# Minibinder variants against a probable molybdenum cofactor guanylyltransferase

The target is a probable molybdenum cofactor guanylyltransferase from Flavobacteriaceae.

Target sequence: MSFASNITAYILCGGASKRMQEEKGLVLYKGQPFVKHVIDAVRPITSNIYLVTFNEAYRQFGLELLPDFYSNKGPVGGIYTALKHSSTANNLILSCDIPEVSTKVVSKYIIANLSEADVTYVSNGTDNFPLIAAYSKTCLPIFEKALAQDNLKLRSAIEQLNCNRIIVEEEDQLALRNINTKEELQTLINETRDTLGN

Starting binder: DADAGVEYEFRRRGDLVYAQILYRVDGRRLTTVIQGDRRRREYDLVVFDDDTGEGVPFDDFALRVDDDGDRITFRLFDRDRRLLFRFRAR

This is the structural model for those sequences.
Amino acid sequence: MSFASNITAYILCGGASKRMQEEKGLVLYKGQPFVKHVIDAVRPITSNIYLVTFNEAYRQFGLELLPDFYSNKGPVGGIYTALKHSSTANNLILSCDIPEVSTKVVSKYIIANLSEADVTYVSNGTDNFPLIAAYSKTCLPIFEKALAQDNLKLRSAIEQLNCNRIIVEEEDQLALRNINTKEELQTLINETRDTLGN
Amino acid sequence: DADAGVEYEFRRRGDLVYAQILYRVDGRRLTTVIQGDRRRREYDLVVFDDDTGEGVPFDDFALRVDDDGDRITFRLFDRDRRLLFRFRAR
């Protein structure tokens, strides 16, 4: 059950990427920062959007910044921070390195398939994308335990949760592409190059 | 497929309902996703361009839901009060 007025979105903007040698969410794709692409995909779904980051450069997007409770704890830490902060049952958790994510994909595959599960995440059939997902507030104890044990493997936490895995149709799978290197970015640019020049 | 009519998916689990309606407006393929609770009469909607995946501002639409306990009818209107689709289910 989707509750649009009852959904909070958290975009995880953590950490500089050594492989990209810059702040990952601020890398430009088609003239806009990665994080802006993700923000724009989410804004039609909810106005309750937070950027999970210590980096003040993200203030430029006009959204509230939510600093991680714990530094250097990766996605597990970011999700914990989001769930601890949230007052809504359903919480979109999105990484910032998915610049092709769209309102369609989030709505059609995640929002439409919310259930009693702890986590609803997308998959392309081969890979799972737990940072293109919705997390119930009921997940909080598992993430709290993971941090107390210094277990930062997101998959380990996910395995302890009741999950709803949603296979994304091939035509929509570009939205799931993570970009972690300049080579991956160039490949994406080449694959999505606008040819309106006819 | 110039003549694609309204295509839909409807699911129900108790009082919880989900509808996805694909329709054409002014040469665009739009999809509306409706989710709600019939008992609470609370419904949310998202509209997006089905081809680009981009969201369409929600303020541009008004959803009307008529539910007599047996059948539920969804009507979506644009800002000019033009009926974009009507969908009825049990």

All structures and outcomes here are computed predictions, plausible but unconfirmed by measurement.

1. D44L replaces an aspartate on binder strand 4 that lies against target Phe3 and Ala4 and hydrogen-bonds to the Ala4 backbone. Predicted affinity increases, and the mutant becomes the current lead. Leu44 touches target Phe3, Ile7 and Ile111, while binder Val46 gains contact with target Ser107. This nonpolar patch probably suits leucine well enough to outweigh the lost hydrogen bond.

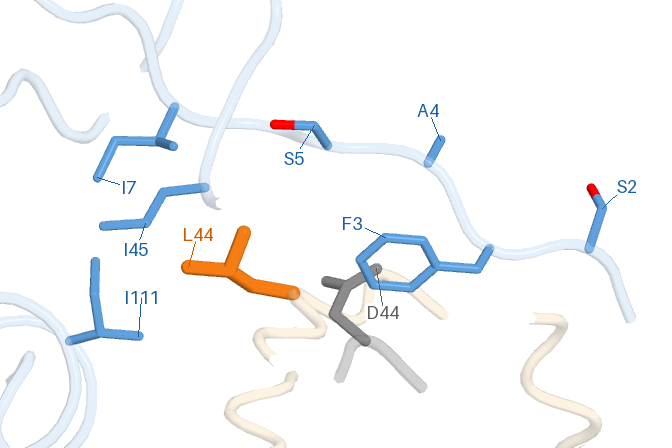
D44L among target residues including Phe3, Ala4, Ile7 and Ile111, with the old side chain gray, the new one orange and the target blue. In every panel, a dashed line is a polar contact in that particular model; only those that persist from model to model count as bonds in the text.

2. V33H+R41Y alters a strand 3 valine resting on target Ser107 and Ala112, and a strand 4 arginine touching target Met1. Predicted affinity is essentially unchanged, so neither edit is kept. His33 hydrogen-bonds to target Ser107 and touches Lys108, whereas Tyr41 finds no lasting partner. The gains and losses may cancel.

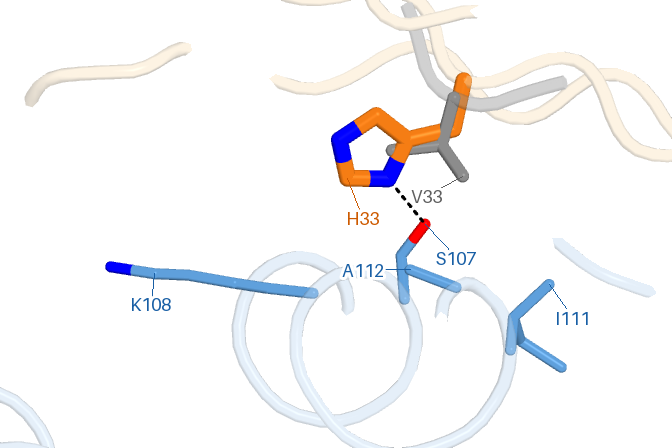
V33H beside target Ser107, Lys108, Ile111 and Ala112.

3. R11F+F48T changes a strand 1 arginine that grazes target Ala112 and Asn113, and a strand 4 phenylalanine seated on target Thr103, Lys104 and Ser107. Predicted affinity decreases sharply. The mutant cannot be placed reliably on the target, so its contacts are unknown. Losing the ring at position 48 is a plausible cause, but this pair does not separate the edits.

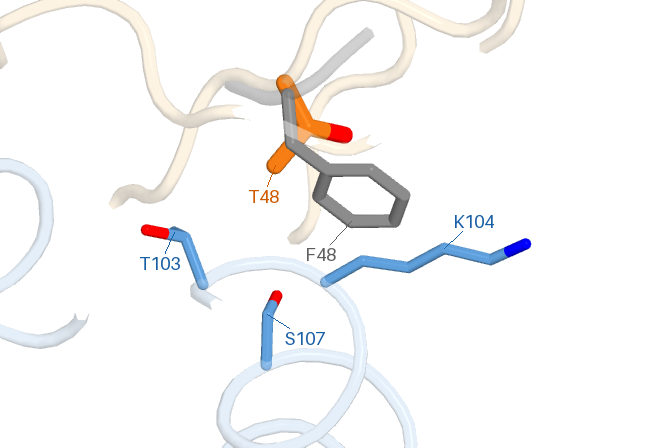
F48T with target Thr103, Lys104 and Ser107.

4. F48E changes only that phenylalanine over target Thr103, Lys104 and Ser107. The result is a large decrease in predicted affinity, again without a dependable bound arrangement. Although glutamate could in principle pair with the lysine, its charge apparently cannot substitute for a broad aromatic surface against this helix.

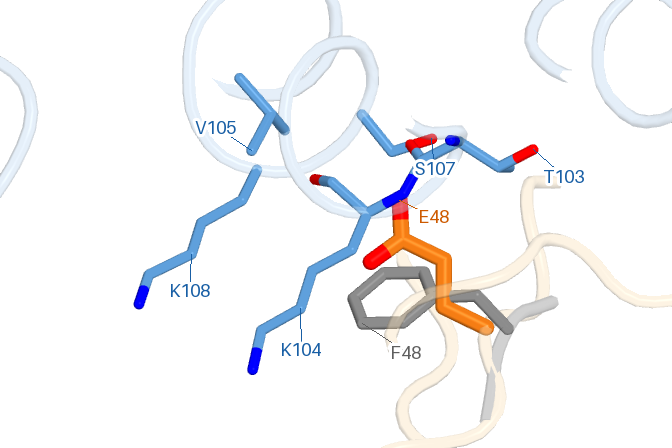
F48E laid onto the earlier design's pose, near target Thr103, Lys104, Ser107 and Lys108.

5. V65I enlarges a strand 5 valine that touches target Met1. Predicted affinity holds about level, and the current lead stays. Ile65 meets target Phe3 instead, probably trading one nonpolar contact for another of similar value.

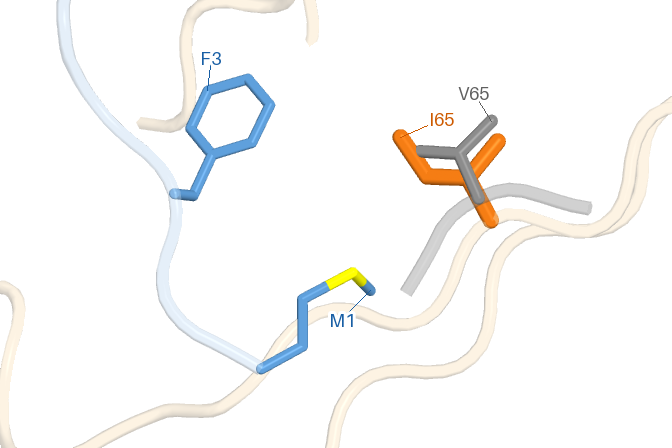
V65I near target Met1 and Phe3.

6. V56F+F58L edits two binder loop residues: Val56 skims target Pro44, and Phe58 only brushes target Arg43, Pro44 and Ile45. Predicted affinity increases greatly, and both edits join D44L in the current lead. Leu58 settles against target Pro44, Ile45, Thr46 and Ser47, while Phe56 still hardly reaches Pro44. The contacts suggest that leucine fits where the rigid ring does not, though neither edit can take the credit alone.

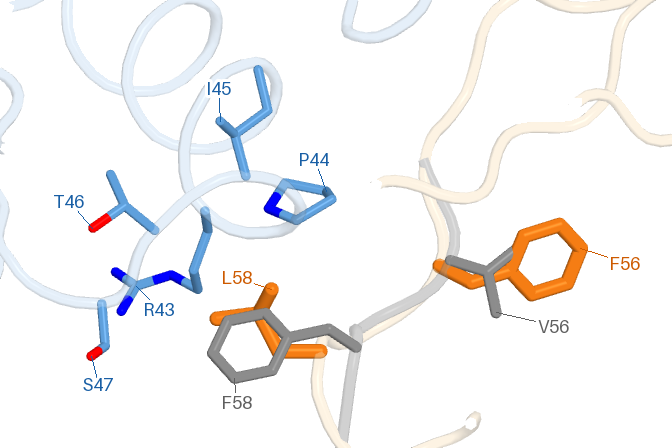
V56F+F58L with target Arg43, Pro44, Ile45, Thr46 and Ser47.

7. L44V+L58A shortens two binder leucines, the first touching target Ile111 and the second the target stretch from Pro44 to Ser47. Predicted affinity decreases. Val44 still reaches target Ile111, but Ala58 only grazes Pro44, and binder Gln20 loses its hold on target Lys108 and Ala112. Reduced packing is the likely cost, despite a new contact between binder Val65 and target Phe3. Each edit's share is unknown.

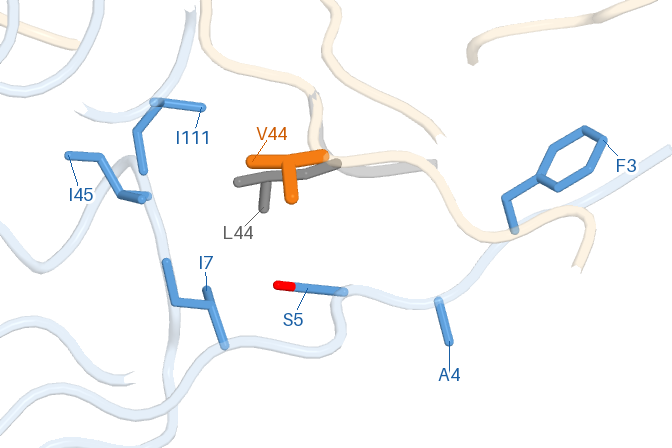
L44V among target residues including Phe3, Ile7, Ile45 and Ile111.

8. Q20K replaces a strand 2 glutamine that lies against target Lys108 and Ala112 and hydrogen-bonds to the Lys108 backbone. This edit decreases predicted affinity. Lys20 makes no persistent contact, and binder Tyr18 and Val33 lose touch with target Leu114 and Ile111, respectively. A neutral amide probably suits this spot better than a positive charge beside a target lysine.

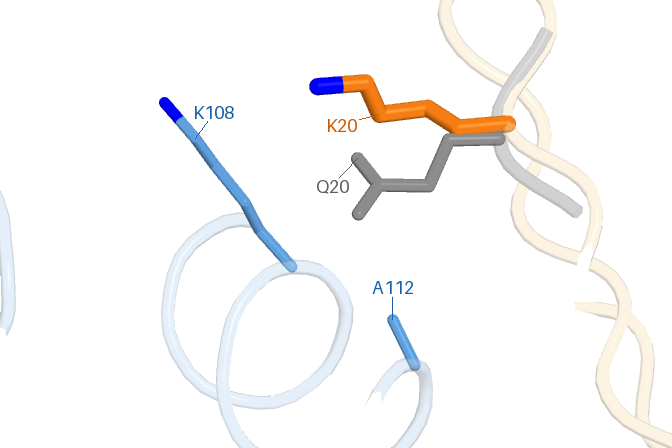
Q20K beside target Lys108 and Ala112.

9. R64I changes a strand 5 arginine that has no stable contact with the target. A decrease in predicted affinity follows. Ile64 has no target partner either, although binder Gln20 loses its contacts with target Lys108. The effect may be indirect, as contacts at the edited position do not explain it.

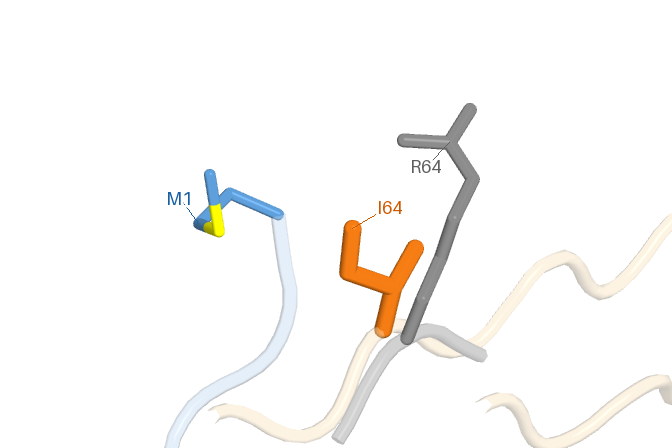
R64I with target Met1.

10. F48H puts a smaller, more polar ring in place of the phenylalanine covering target Thr103, Lys104 and Ser107. Predicted affinity decreases. His48 keeps the first two contacts but misses Ser107, and binder Gln20 releases target Lys108. Histidine seems to supply only part of the packing that the larger ring provides.

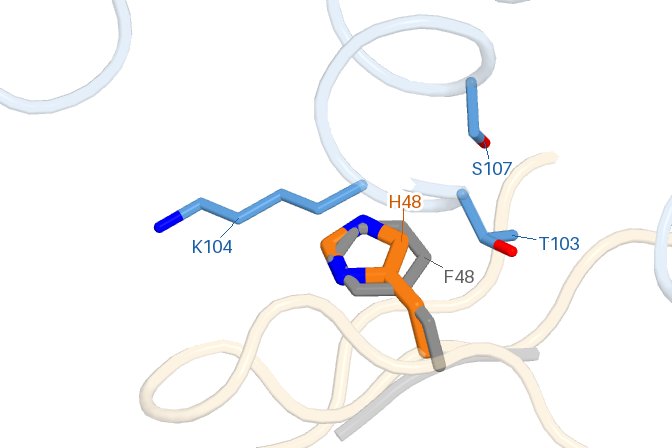
F48H against target Thr103, Lys104 and Ser107.

11. D50F replaces a binder loop aspartate whose backbone hydrogen-bonds to target Lys104. Predicted affinity decreases steeply. That bond survives, but binder Tyr18 and Gln20 lose their hydrogen bonds to the backbones of target Leu114 and Lys108. Asp50 forms a salt bridge with target Lys104 in the starting design, so its charge may matter, as may its influence on loop shape.

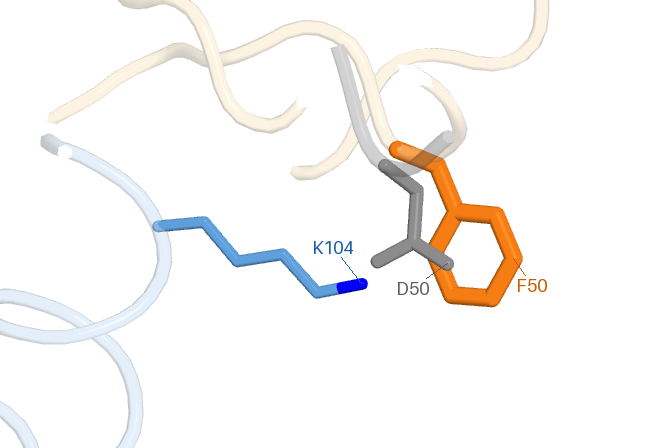
D50F next to target Lys104.

12. G53D adds a side chain to a binder loop glycine that makes backbone-to-backbone hydrogen bonds with target Thr103 and Lys104. The mutant shows decreased predicted affinity. Asp53 gains a salt bridge to target Lys104, but loses the Thr103 bond and sits near the like charge of target Asp172. Farther away, binder Tyr18 and Gln20 lose hydrogen bonds while Gln35 gains one. Glycine probably permits a close backbone approach without charge repulsion.

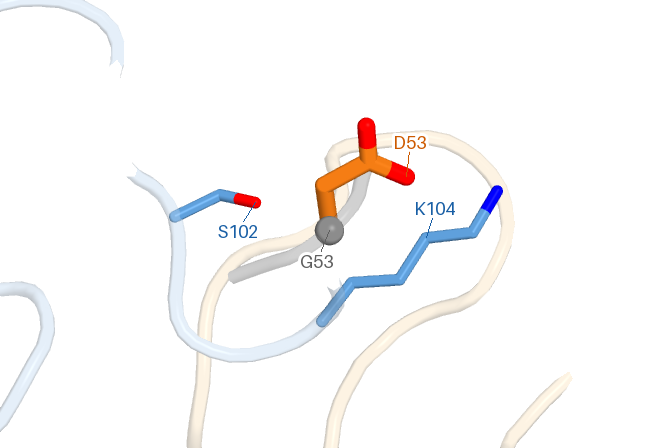
G53D near target Ser102 and Lys104.

13. F56K puts lysine in place of the binder loop phenylalanine that skims target Pro44. Predicted affinity decreases. Lys56 makes the same faint contact, while binder Tyr18 and Gln20 lose their bonds to the target backbone. Position 56 thus seems to matter despite its marginal contact, perhaps because the ring supports the binder's own loop.

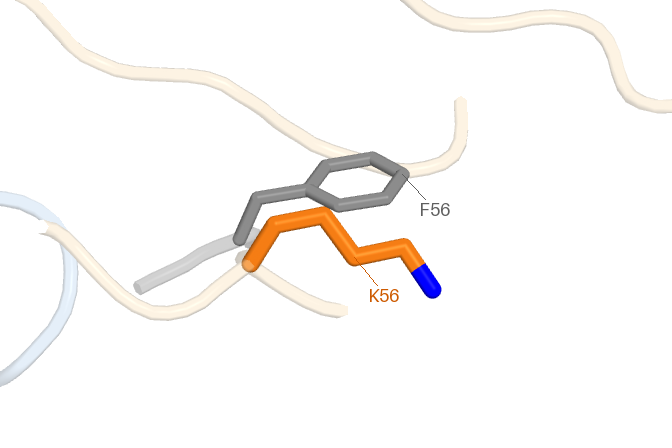
F56K, with no target residue close enough to be drawn.

14. L45R+V46Y edits neighbors on binder strand 4, where Leu45 touches target Phe3 and Val46 sits against target Ile45 and Ser107. Together they decrease predicted affinity. Arg45 has no lasting contact, Tyr46 reaches additionally to target Ile111, and the binder shifts, bringing its Asp50 near the negatively charged target Glu171. Crowding by tyrosine and loss of the leucine contact could both contribute.

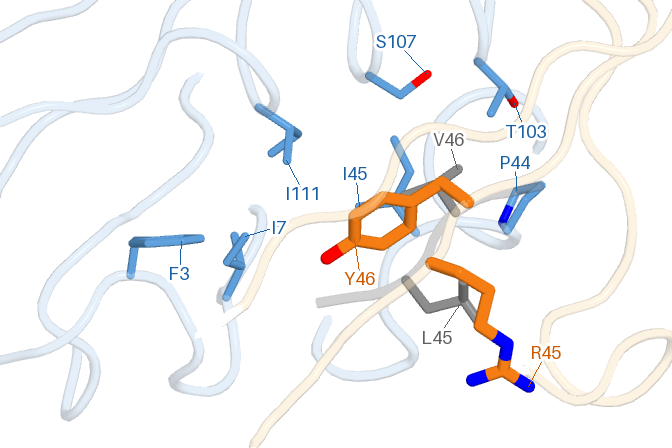
L45R+V46Y among target residues including Phe3, Ile45, Ser107 and Ile111.

15. R11L+L58T replaces an arginine that now hydrogen-bonds to target Asn113 and the Ala112 backbone, and the leucine lying along target Pro44 to Ser47. Predicted affinity decreases. Leu11 loses hold of the target, while Thr58 touches target Phe3 and hydrogen-bonds to the Pro44 backbone. These gains apparently do not repay the lost bonds and packing, though the two edits cannot be weighed separately.

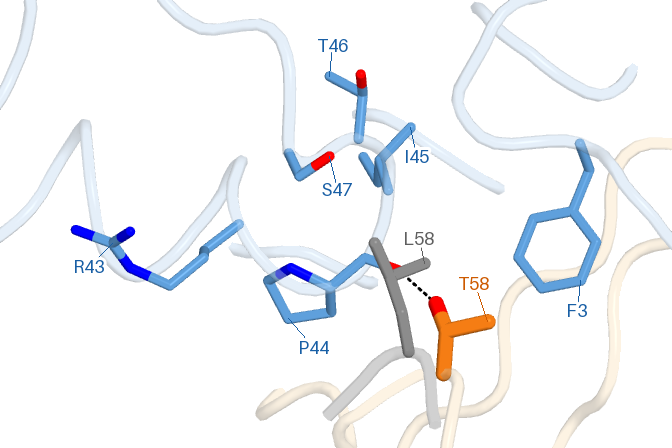
L58T with target Phe3 and the stretch from Arg43 to Ser47.

16. V46Y alone enlarges the valine facing target Ile45 and Ser107. There is a large decrease in predicted affinity. Tyr46 adds target Ile111 to its contacts, and the binder again shifts. Binder Gln35 gains contacts with target Phe3 and Ile111, but binder Tyr18 and Gln20 lose their hydrogen bonds to the target. Both Tyr46 mutants move, which suggests that the ring is too bulky here.

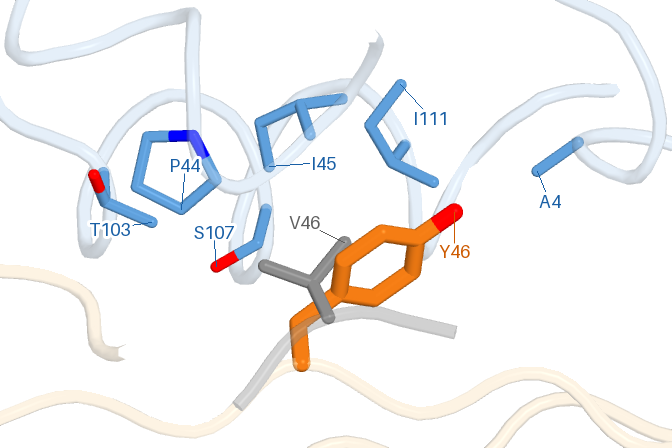
V46Y among target residues including Ile45, Thr103, Ser107 and Ile111.

17. F48Y adds a hydroxyl to the ring resting on target Thr103, Lys104 and Ser107. Predicted affinity stays about the same, and the current lead keeps Phe48. Tyr48 preserves those contacts, consistent with a preference for a six-membered aromatic ring. Binder Gln20 loses target Lys108 here too, so that loss alone is unlikely to explain the decreases in other mutants.

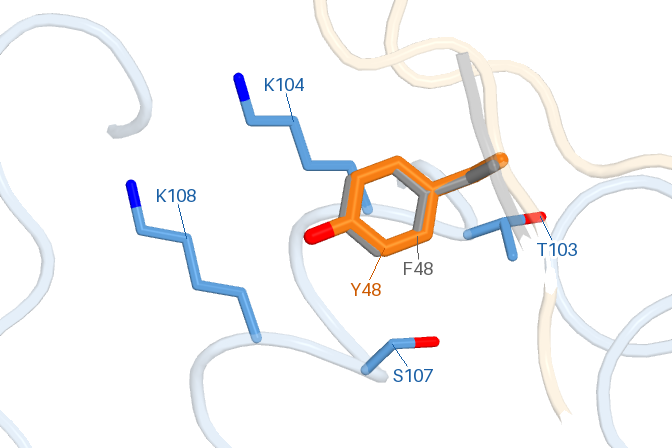
F48Y against target Thr103, Lys104, Ser107 and Lys108.

18. Y18S shrinks a strand 2 tyrosine that touches target Ala112 and Leu114 and hydrogen-bonds to the Leu114 backbone. Predicted affinity increases, making this mutant the current lead. Ser18 bonds to the backbone of target Ala112, and binder Gln35 takes over the bond to target Leu114. The smaller side chain may give both polar groups room to reach the backbone at the end of the target helix.

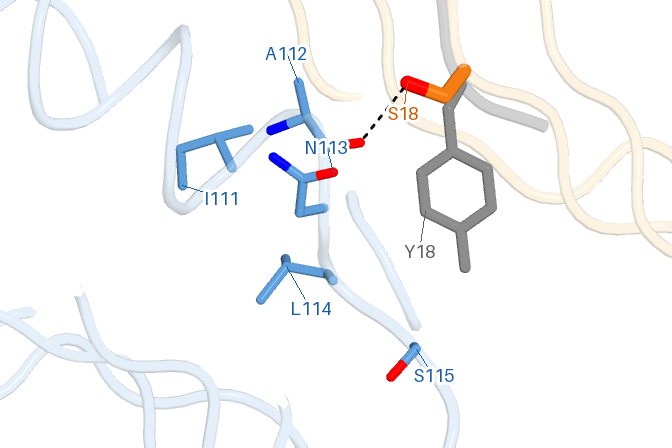
Y18S beside target Ile111, Ala112, Asn113, Leu114 and Ser115.

The best design overall is mutant 18, which carries Y18S+D44L+V56F+F58L. Its predicted affinity is far above that of the starting binder, and its interface is modelled with confidence.

Final binder: DADAGVEYEFRRRGDLVSAQILYRVDGRRLTTVIQGDRRRREYLLVVFDDDTGEGFPLDDFALRVDDDGDRITFRLFDRDRRLLFRFRAR

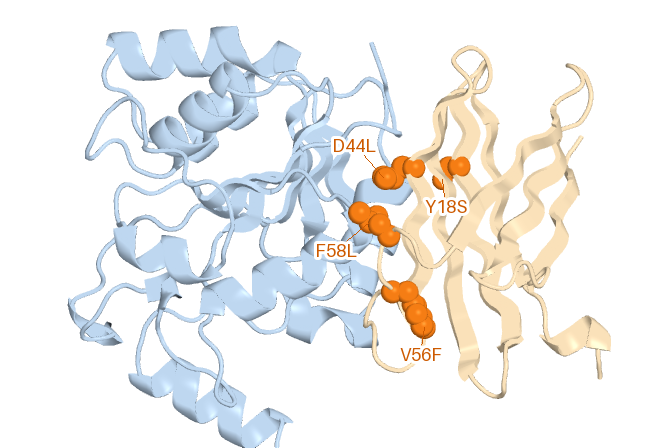
The whole final complex, with the target pale blue, the binder pale orange and the side chains that differ from the start as orange spheres.

The predictions favor a nonpolar face on binder strand 4, with side chains matched in size to the target. That means leucine at 44 against target Ala4, Ile7 and Ile111, a compact valine at 46 against target Ile45 and Ser107, and phenylalanine or tyrosine at 48 over target Lys104 and Ser107. In the following binder loop they favor Phe56 paired with Leu58, the leucine lying along target Pro44 to Ser47.

Around this face, the favored polar contacts go largely to the target backbone. Binder Arg11 and Ser18 bond to target Ala112, binder Gln20 to target Lys108, and binder Gln35 to target Leu114. Binder Gly53 meets the backbone of target Thr103 and Lys104, while binder Asp50 pairs with that lysine's charge.

The predictions disfavor a bulky ring at binder position 46 or 50, a smaller polar or charged residue at 48, aspartate at 44 or 53, and lysine at 20 or 56. They also favor keeping binder Arg64 over isoleucine, even though it makes no steady contact with the target.